# Tuning a nanobody against a Terriglobus roseus response regulator

The starting design is a nanobody modelled against part of a Terriglobus roseus response regulator with CheY-like receiver, AAA-type ATPase and DNA-binding domains. All structures and binding effects here are computed, not measured.

Target: MQFTGVRAFVVDDDVIVASTLAAILRLHGFAVRYYIDPTEALADALVDPPNLLVSDVIMPILSGIDLALQIKALCPDCKILLFSGQADTVDFVQDAQRVDANLHIMPKPMKPSMLLEVISQKLMQN

Starting nanobody: QVQLQESGGGLVQAGGSLRLSCAASGRTIIYYDMGWFRQAPGKEREFVAAIDPSGLDTKYVDSVKGRFTISRDNSKNTVYLEMNSLKPEDTAVYYCGAERPGRGDWESEKTIDYWGQGTQVTVSS

Predicted complex (target, then binder):
């Protein structure tokens, strides 16, 4: 499965999680940048928005939901995949879905093969 | 602030092997993409190899692929360059570098935030 030319941002305040996900995506052809600071991801997206955002929901300063909403405002075609391992994200999900029902939040942990399959399905939704 | 100290350089005959180490202090290297660069006399400093925080993603300049291996041990706060099948053209000062993670610009020395002092590698025929 190859995604050559697809630009992705991976955002997670855990540097090992972010770098691991980025490495997996690069093996499948993505042009990937990863960030442990969501505000840096947003700043870069203002200059050159990605085709795909893969982000944790719970992060300091700027949540993955807020990050995703701001990036979609810049680039409505950007595909969004959010991860949550916490029941406390239910409130964030409900609030985000009132604004954009198309936000997809997935449970942690997820096997790399399942992640790639979900991403492939999202990218084919043209 | 990260301080980087290279070691393991020296004189070796062509075909030989060396293992360079880059010991870090001040901060853990888990938060950095780490790399090796080298500068031969009269030449510009060039990219050799890089490795991400997870250790899963590595990159090499074509001339060293299959001969050099970059690795990191985050628990020892150290990065290594294992150099095999050394050639006279590998003669250079080797520098360890650290840059903020995730940018994918590993080949550019302009994004390196911290540099070591360098260690001399000399390969004789």
């Amino acid at each position: 499965m190859q995604f050559t030319g697809v630009r992705a941002f991976v955002v997670d305040d855990d540097v090992i999680v972010a770098s691991t996900l980025a490495a997996i995506l690069r093996l499948h052809g993505f042009a990937v940048r990863y960030y442990i600071d969501p505000t840096e991801a947003l700043a870069d997206a203002l200059v050159d928005p990605p085709n795909l955002l893969v982000s944790d929901v719970i992060m300091p300063i700027l949540s993955g939901i807020d990050l995703a909403l701001q990036i979609k405002a810049l680039c409505p075609d950007c595909k969004i995949l959010l991860f949550s391992g916490q029941a406390d994200t239910v409130d964030f999900v409900q609030d985000a879905q009132r604004v954009d029902a198309n936000l997809h939040i997935m449970p942690k942990p997820m096997k790399p093969s399942m992640l790639l399959e979900v991403i492939s399905q999202k990218l084919m939704q043209n | 602030q990260v301080q980087l100290q290279e070691s393991g350089g020296g004189l070796v005959q062509a075909g030989g092997s060396l293992r360079l180490s880059c010991a870090a202090s001040g901060r853990t290297i888990i938060y950095y993409d780490m790399g090796w660069f080298r500068q031969a006399p009269g030449k510009e400093r060039e990219f050799v190899a890089a490795i991400d925080p997870s250790g899963l993603d590595t990159k090499y300049v074509d001339s060293v692929k299959g001969r050099f291996t970059i690795s990191r041990d985050n628990s020892k706060n150290t990065v290594y360059l294992e150099m095999n099948s050394l050639k006279p053209e590998d003669t250079a000062v080797y520098y360890c570098g650290a840059e903020r993670p995730g940018r994918g610009d590993w080949e550019s020395e302009k994004t390196i935030d911290y540099w070591g002092q360098g260690t001399q590698v000399t390969v004789s025929s």

Numbering is sequential along each chain, and every mutation is in the binder. CDR1 and CDR2 cover a target helix running through Val15, Ile16, Ser19, Thr20, Ala23 and Arg26. CDR3 pairs backbone to backbone with the target's strand at Tyr34, while binder Arg103 forms salt bridges with target Glu40 and Asp44.

## Variant 1

Asp33, which hydrogen-bonds to target Tyr34, becomes Phe. Asp52, which grazes target Ser19, Ala23 and Tyr34, becomes Gln. The predicted effect on the binder's hold: looser. No reliable pose emerges. Phe cannot supply that side-chain hydrogen bond, though either mutation could be responsible.

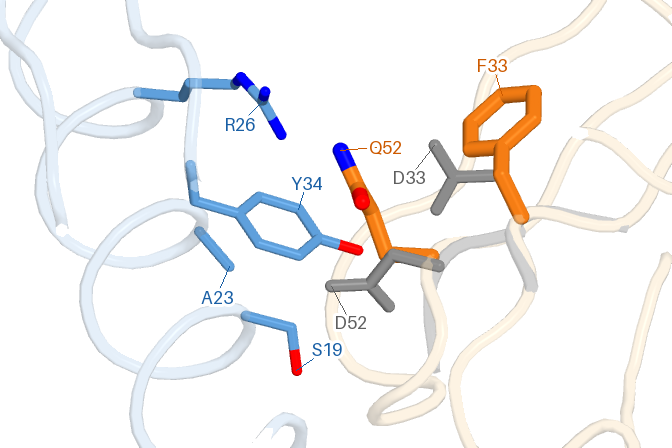
Asp33 to Phe and Asp52 to Gln overlaid on the earlier pose near target Ser19, Ala23, Arg26 and Tyr34, with old side chains gray, new ones orange and target residues blue. These views use one predicted model apiece and draw its polar contacts as dashes; some don't hold up in repeat predictions, and the text doesn't count them.

## Variant 2

Neither Thr28 (CDR1) nor Glu99 (CDR3) steadily touches the target. With Thr28 to Ser and Glu99 to Gln, predicted affinity rises sharply, and both carry forward. The new residues also stay clear, but binder Asp33 now packs against target Tyr34, and binder Pro101 against target Ile36. The loops may settle differently, though neither mutation can be credited separately.

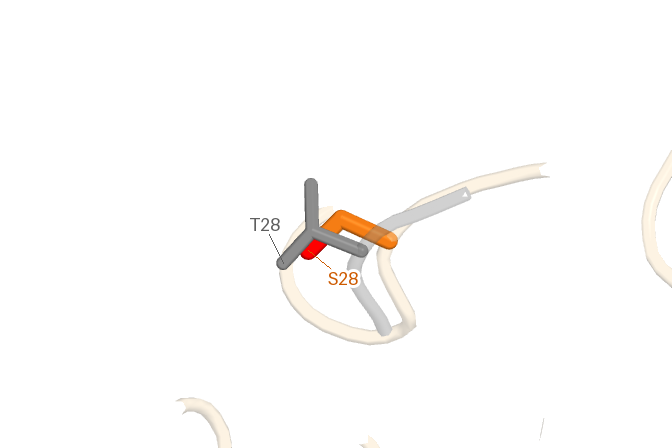
Thr28 to Ser, with no target residue close enough to draw.

## Variant 3

Ser54 now just brushes target Ile16, Ser19 and Thr20, while Gly102 makes the backbone hydrogen bond with target Tyr34. Basically, Ser54 to Leu with Gly102 to Trp pushes predicted binding far downward. The model cannot place this variant convincingly, and either larger side chain could crowd the interface.

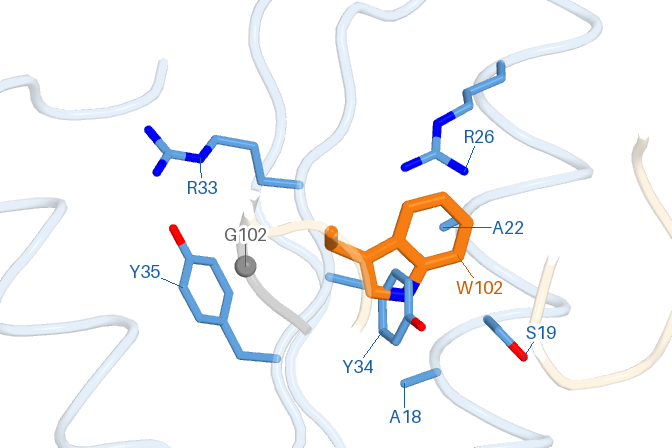
Gly102 to Trp overlaid on the earlier pose, near target Arg33, Tyr34 and Tyr35.

## Variant 4

Tyr31 in CDR1 rests against target Val15. As a variant of the best design so far, Tyr31 to Gly is predicted to be a much weaker binder, with no dependable pose. Glycine removes the ring covering that hydrophobic side chain and probably loosens the loop too.

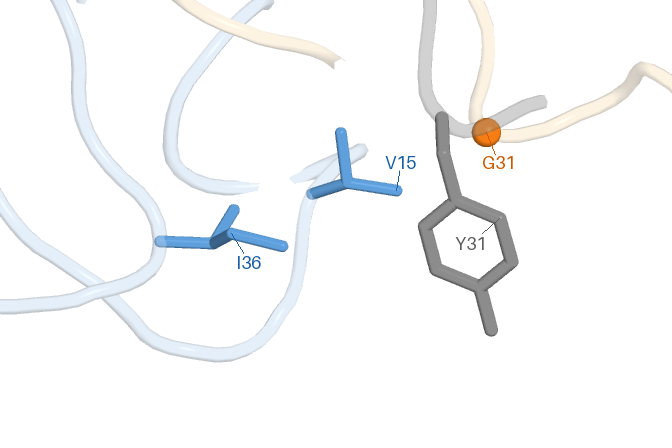
Tyr31 to Gly, with target Val15 and Ile36.

## Variant 5

Thr58 in CDR2 has no lasting target contact. The Thr58 to Ile variant performs better in prediction than the best design so far, and replaces it. Ile58 stays off the target too, but binder Ser54 now packs against target Ser19. Perhaps isoleucine steadies the strand leaving CDR2.

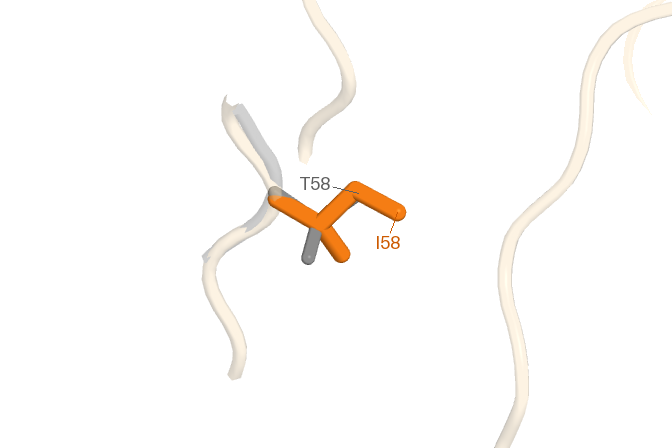
Thr58 to Ile, with no target residue within drawing range.

## Variant 6

Ser54 lies against target Ser19 and Thr20. Here's my read on Ser54 to Leu alone: a large predicted loss in affinity. No convincing pose remains, suggesting that this polar spot on the helix lacks room for leucine. That could account for variant 3 without involving Trp102.

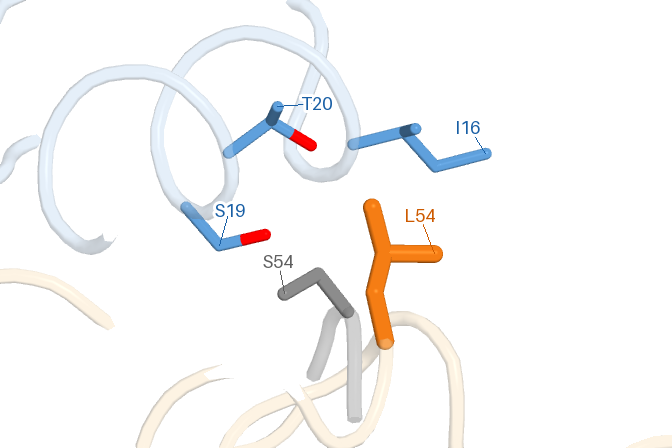
Ser54 to Leu beside target Ile16, Ser19 and Thr20.

## Variant 7

The mutations are Leu56 to Val, where leucine packs against target Thr20, and Gly104 to Ser, where glycine skims target Arg26, Val32 and Arg33. The expected effect on the binder's hold: much looser. Its placement becomes uncertain. Valine has less reach, and serine may restrict a CDR3 turn, but their effects cannot be separated.

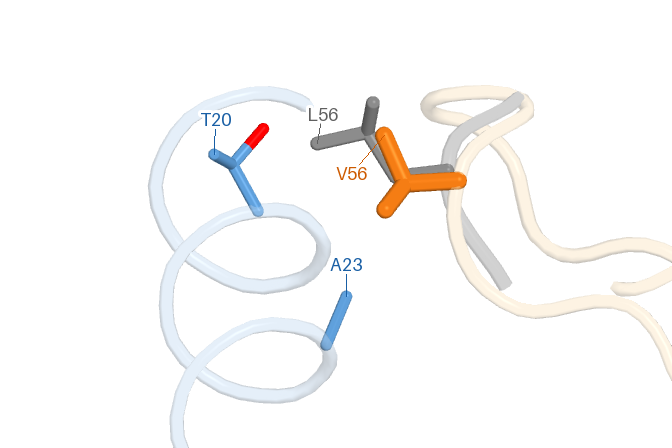
Leu56 to Val near target Thr20 and Ala23.

## Variant 8

By now Arg103 only grazes target Arg33, and Ile112 in CDR3 has no steady target contact. With Arg103 to Lys and Ile112 to Tyr, predicted affinity falls steeply. Lys103 makes the same glancing contact and Tyr112 makes none, so the contacts don't explain it.

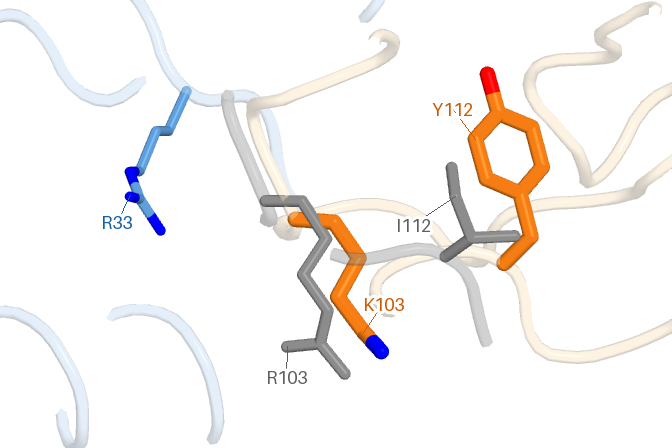
Arg103 to Lys and Ile112 to Tyr, with target Arg33.

## Variant 9

Leu56 sits on target Thr20, and Arg103 brushes target Arg33. Leu56 to Trp with Arg103 to Tyr sends modelled binding far downward, leaving no trustworthy pose. Tryptophan may be too bulky against the helix, although the tyrosine could also contribute.

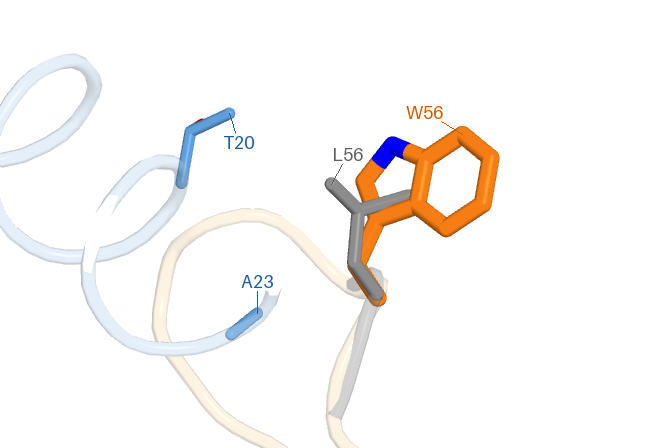
Leu56 to Trp overlaid on the earlier pose, near target Thr20 and Ala23.

## Variant 10

Leu56 to Val again alters the contact with target Thr20, this time alongside Arg100 to Asn, where arginine forms a salt bridge with target Glu40. The variant is predicted to be a weaker binder. Val56 packs against target Ala23 instead, Asn100 makes no steady contact, and binder Ser54 loses its packing on target Ser19. Both the shift in CDR2 and the missing charge pair are plausible costs.

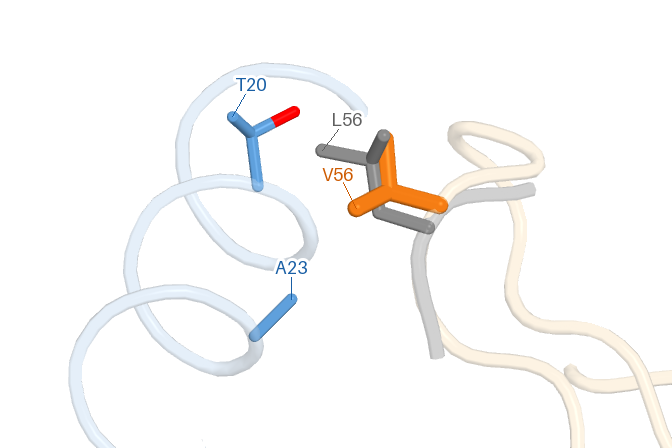
Leu56 to Val, with target Thr20 and Ala23.

## Variant 11

Ser54 touches target Ser19 and Thr20, and Gly102 pairs with target Tyr34's backbone. The variant with Ser54 to Thr and Gly102 to Leu performs far worse in prediction than the best design so far. It finds no credible pose. Threonine's extra methyl might crowd the helix, or leucine might obstruct the backbone pairing.

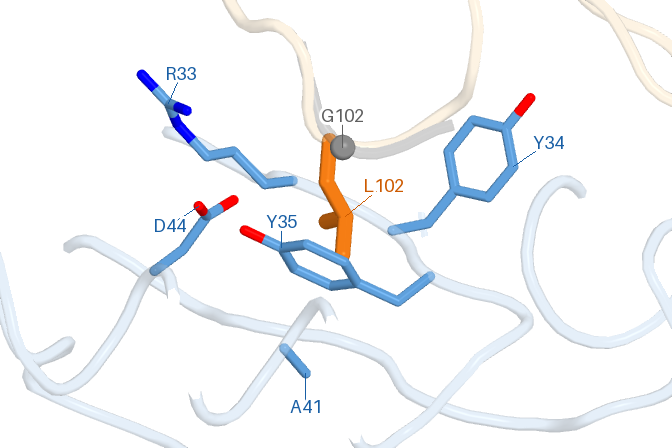
Gly102 to Leu overlaid on the earlier pose, near target Arg33, Tyr34, Tyr35, Ala41 and Asp44.

## Variant 12

Pro101 packs against target Tyr34 and Ile36. My read on Pro101 to Ala: a large drop in computed affinity. Alanine keeps only the Tyr34 contact. Binder Gly102 still hydrogen-bonds to that tyrosine, but no longer backbone to backbone. Binder Ile30 and Pro53 also lose their packing on target Ile16 and Tyr34, respectively. Proline's rigid ring likely both fills space and positions CDR3.

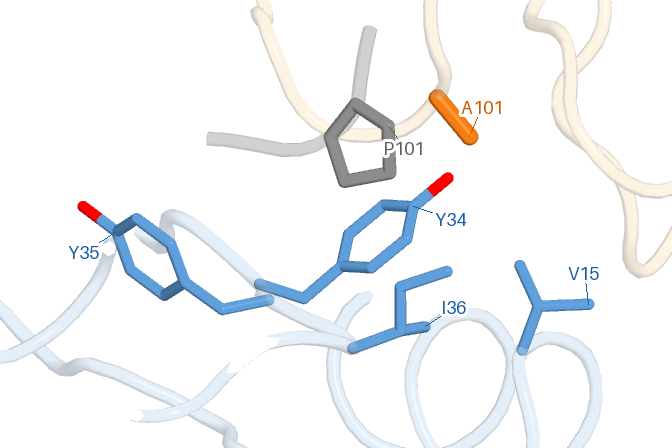
Pro101 to Ala, with target Val15, Tyr34, Tyr35 and Ile36.

## Variant 13

The mutations are Trp106 to Met and Glu107 to Arg, at CDR3 positions without steady target contacts. The predicted effect on the binder's hold: tighter, so both carry forward. Neither new residue engages the target. A change in loop shape or charge is possible, but the contacts offer no explanation.

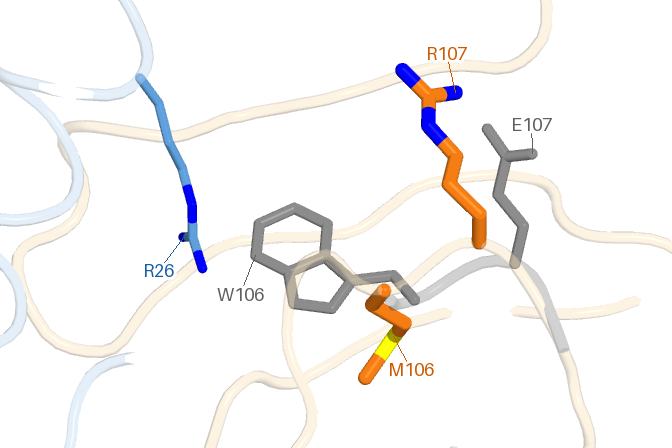
Trp106 to Met and Glu107 to Arg, with target Arg26.

## Variant 14

In the updated design, neither Arg103 nor Ile112 holds a target contact. With Arg103 to Lys and Ile112 to Tyr, expected affinity falls a long way. Lys103 gains a backbone hydrogen bond to target Arg33, binder Leu56 gains target Ala23, and Tyr112 stays clear. However, binder Asp33 loses its hydrogen bond to target Tyr34, Pro53 its packing there, and Ile30 its contact with target Ile16. The new contacts apparently cannot make up for those losses.

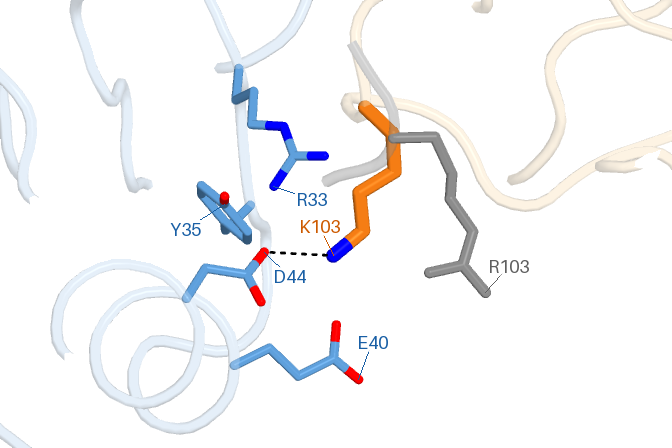
Arg103 to Lys, with target Arg33, Tyr35, Glu40 and Asp44.

## Variant 15

Like Arg103, Glu109 in CDR3 has no persistent target contact. Basically, Arg103 to Lys with Glu109 to Leu pushes predicted binding downward. Neither replacement engages the target, leaving the cause unclear.

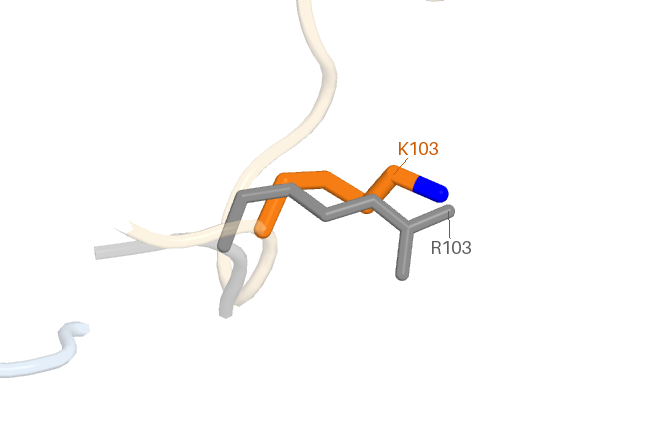
Arg103 to Lys, with no target residue near enough to show.

## Variant 16

Tyr32 in CDR1 lightly touches target Tyr34, while Arg103 remains clear. Tyr32 to Phe with Arg103 to Lys is predicted to be about as effective a binder as the best design so far, which stays in place. Contacts are unchanged, so Tyr32's hydroxyl looks dispensable. Lysine also seems tolerated here, pointing toward Tyr112 and Leu109 in the earlier losses, though neither is tested alone.

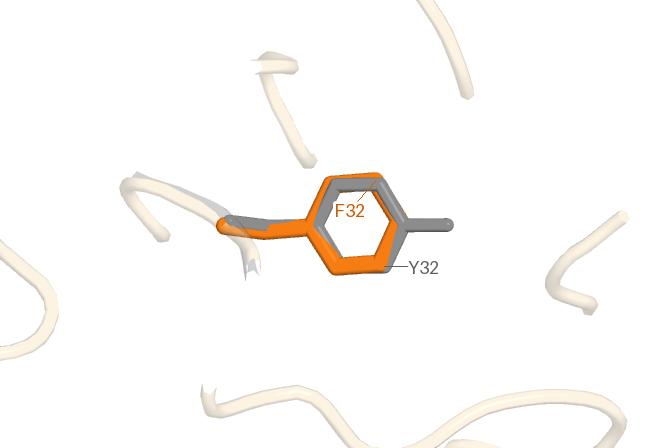
Tyr32 to Phe, with no target residue close enough to draw.

## The final design and what the target wants

The overall best is variant 13, carrying Thr28 to Ser, Thr58 to Ile, Glu99 to Gln, Trp106 to Met and Glu107 to Arg. It is predicted to bind far better than the start, with a confidently modelled interface.

Final nanobody: QVQLQESGGGLVQAGGSLRLSCAASGRSIIYYDMGWFRQAPGKEREFVAAIDPSGLDIKYVDSVKGRFTISRDNSKNTVYLEMNSLKPEDTAVYYCGAQRPGRGDMRSEKTIDYWGQGTQVTVSS

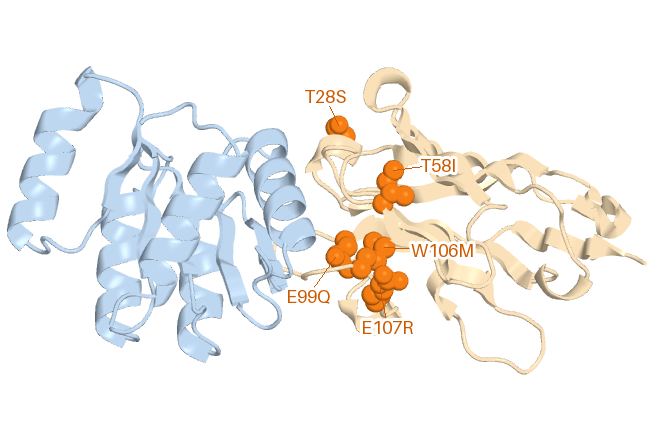
The final complex, with the target pale blue, the binder pale orange and side chains that differ from the start as orange spheres.

Along the target helix, the predictions favor binder Ile30 and Tyr31 covering hydrophobic Ile16 and Val15, and a small Ser54 against target Ser19 and Thr20. Binder Leu56 supplies medium-sized packing on target Thr20, and acidic Asp57 pairs with target Arg26.

Around target Tyr34, they favor hydrogen bonding from binder Asp33, compact rings at Pro53 and Pro101, and backbone pairing through Gly102.

The clearest things to avoid are stripping the side chain from binder position 31, putting leucine at 54 and trading Pro101 for alanine. Replacing Gly102 or Leu56, or putting tyrosine at 112, also looks risky, though only from paired mutations. Every predicted gain comes from positions without steady target contact, so the predictions favor keeping the contact residues and tuning their surroundings.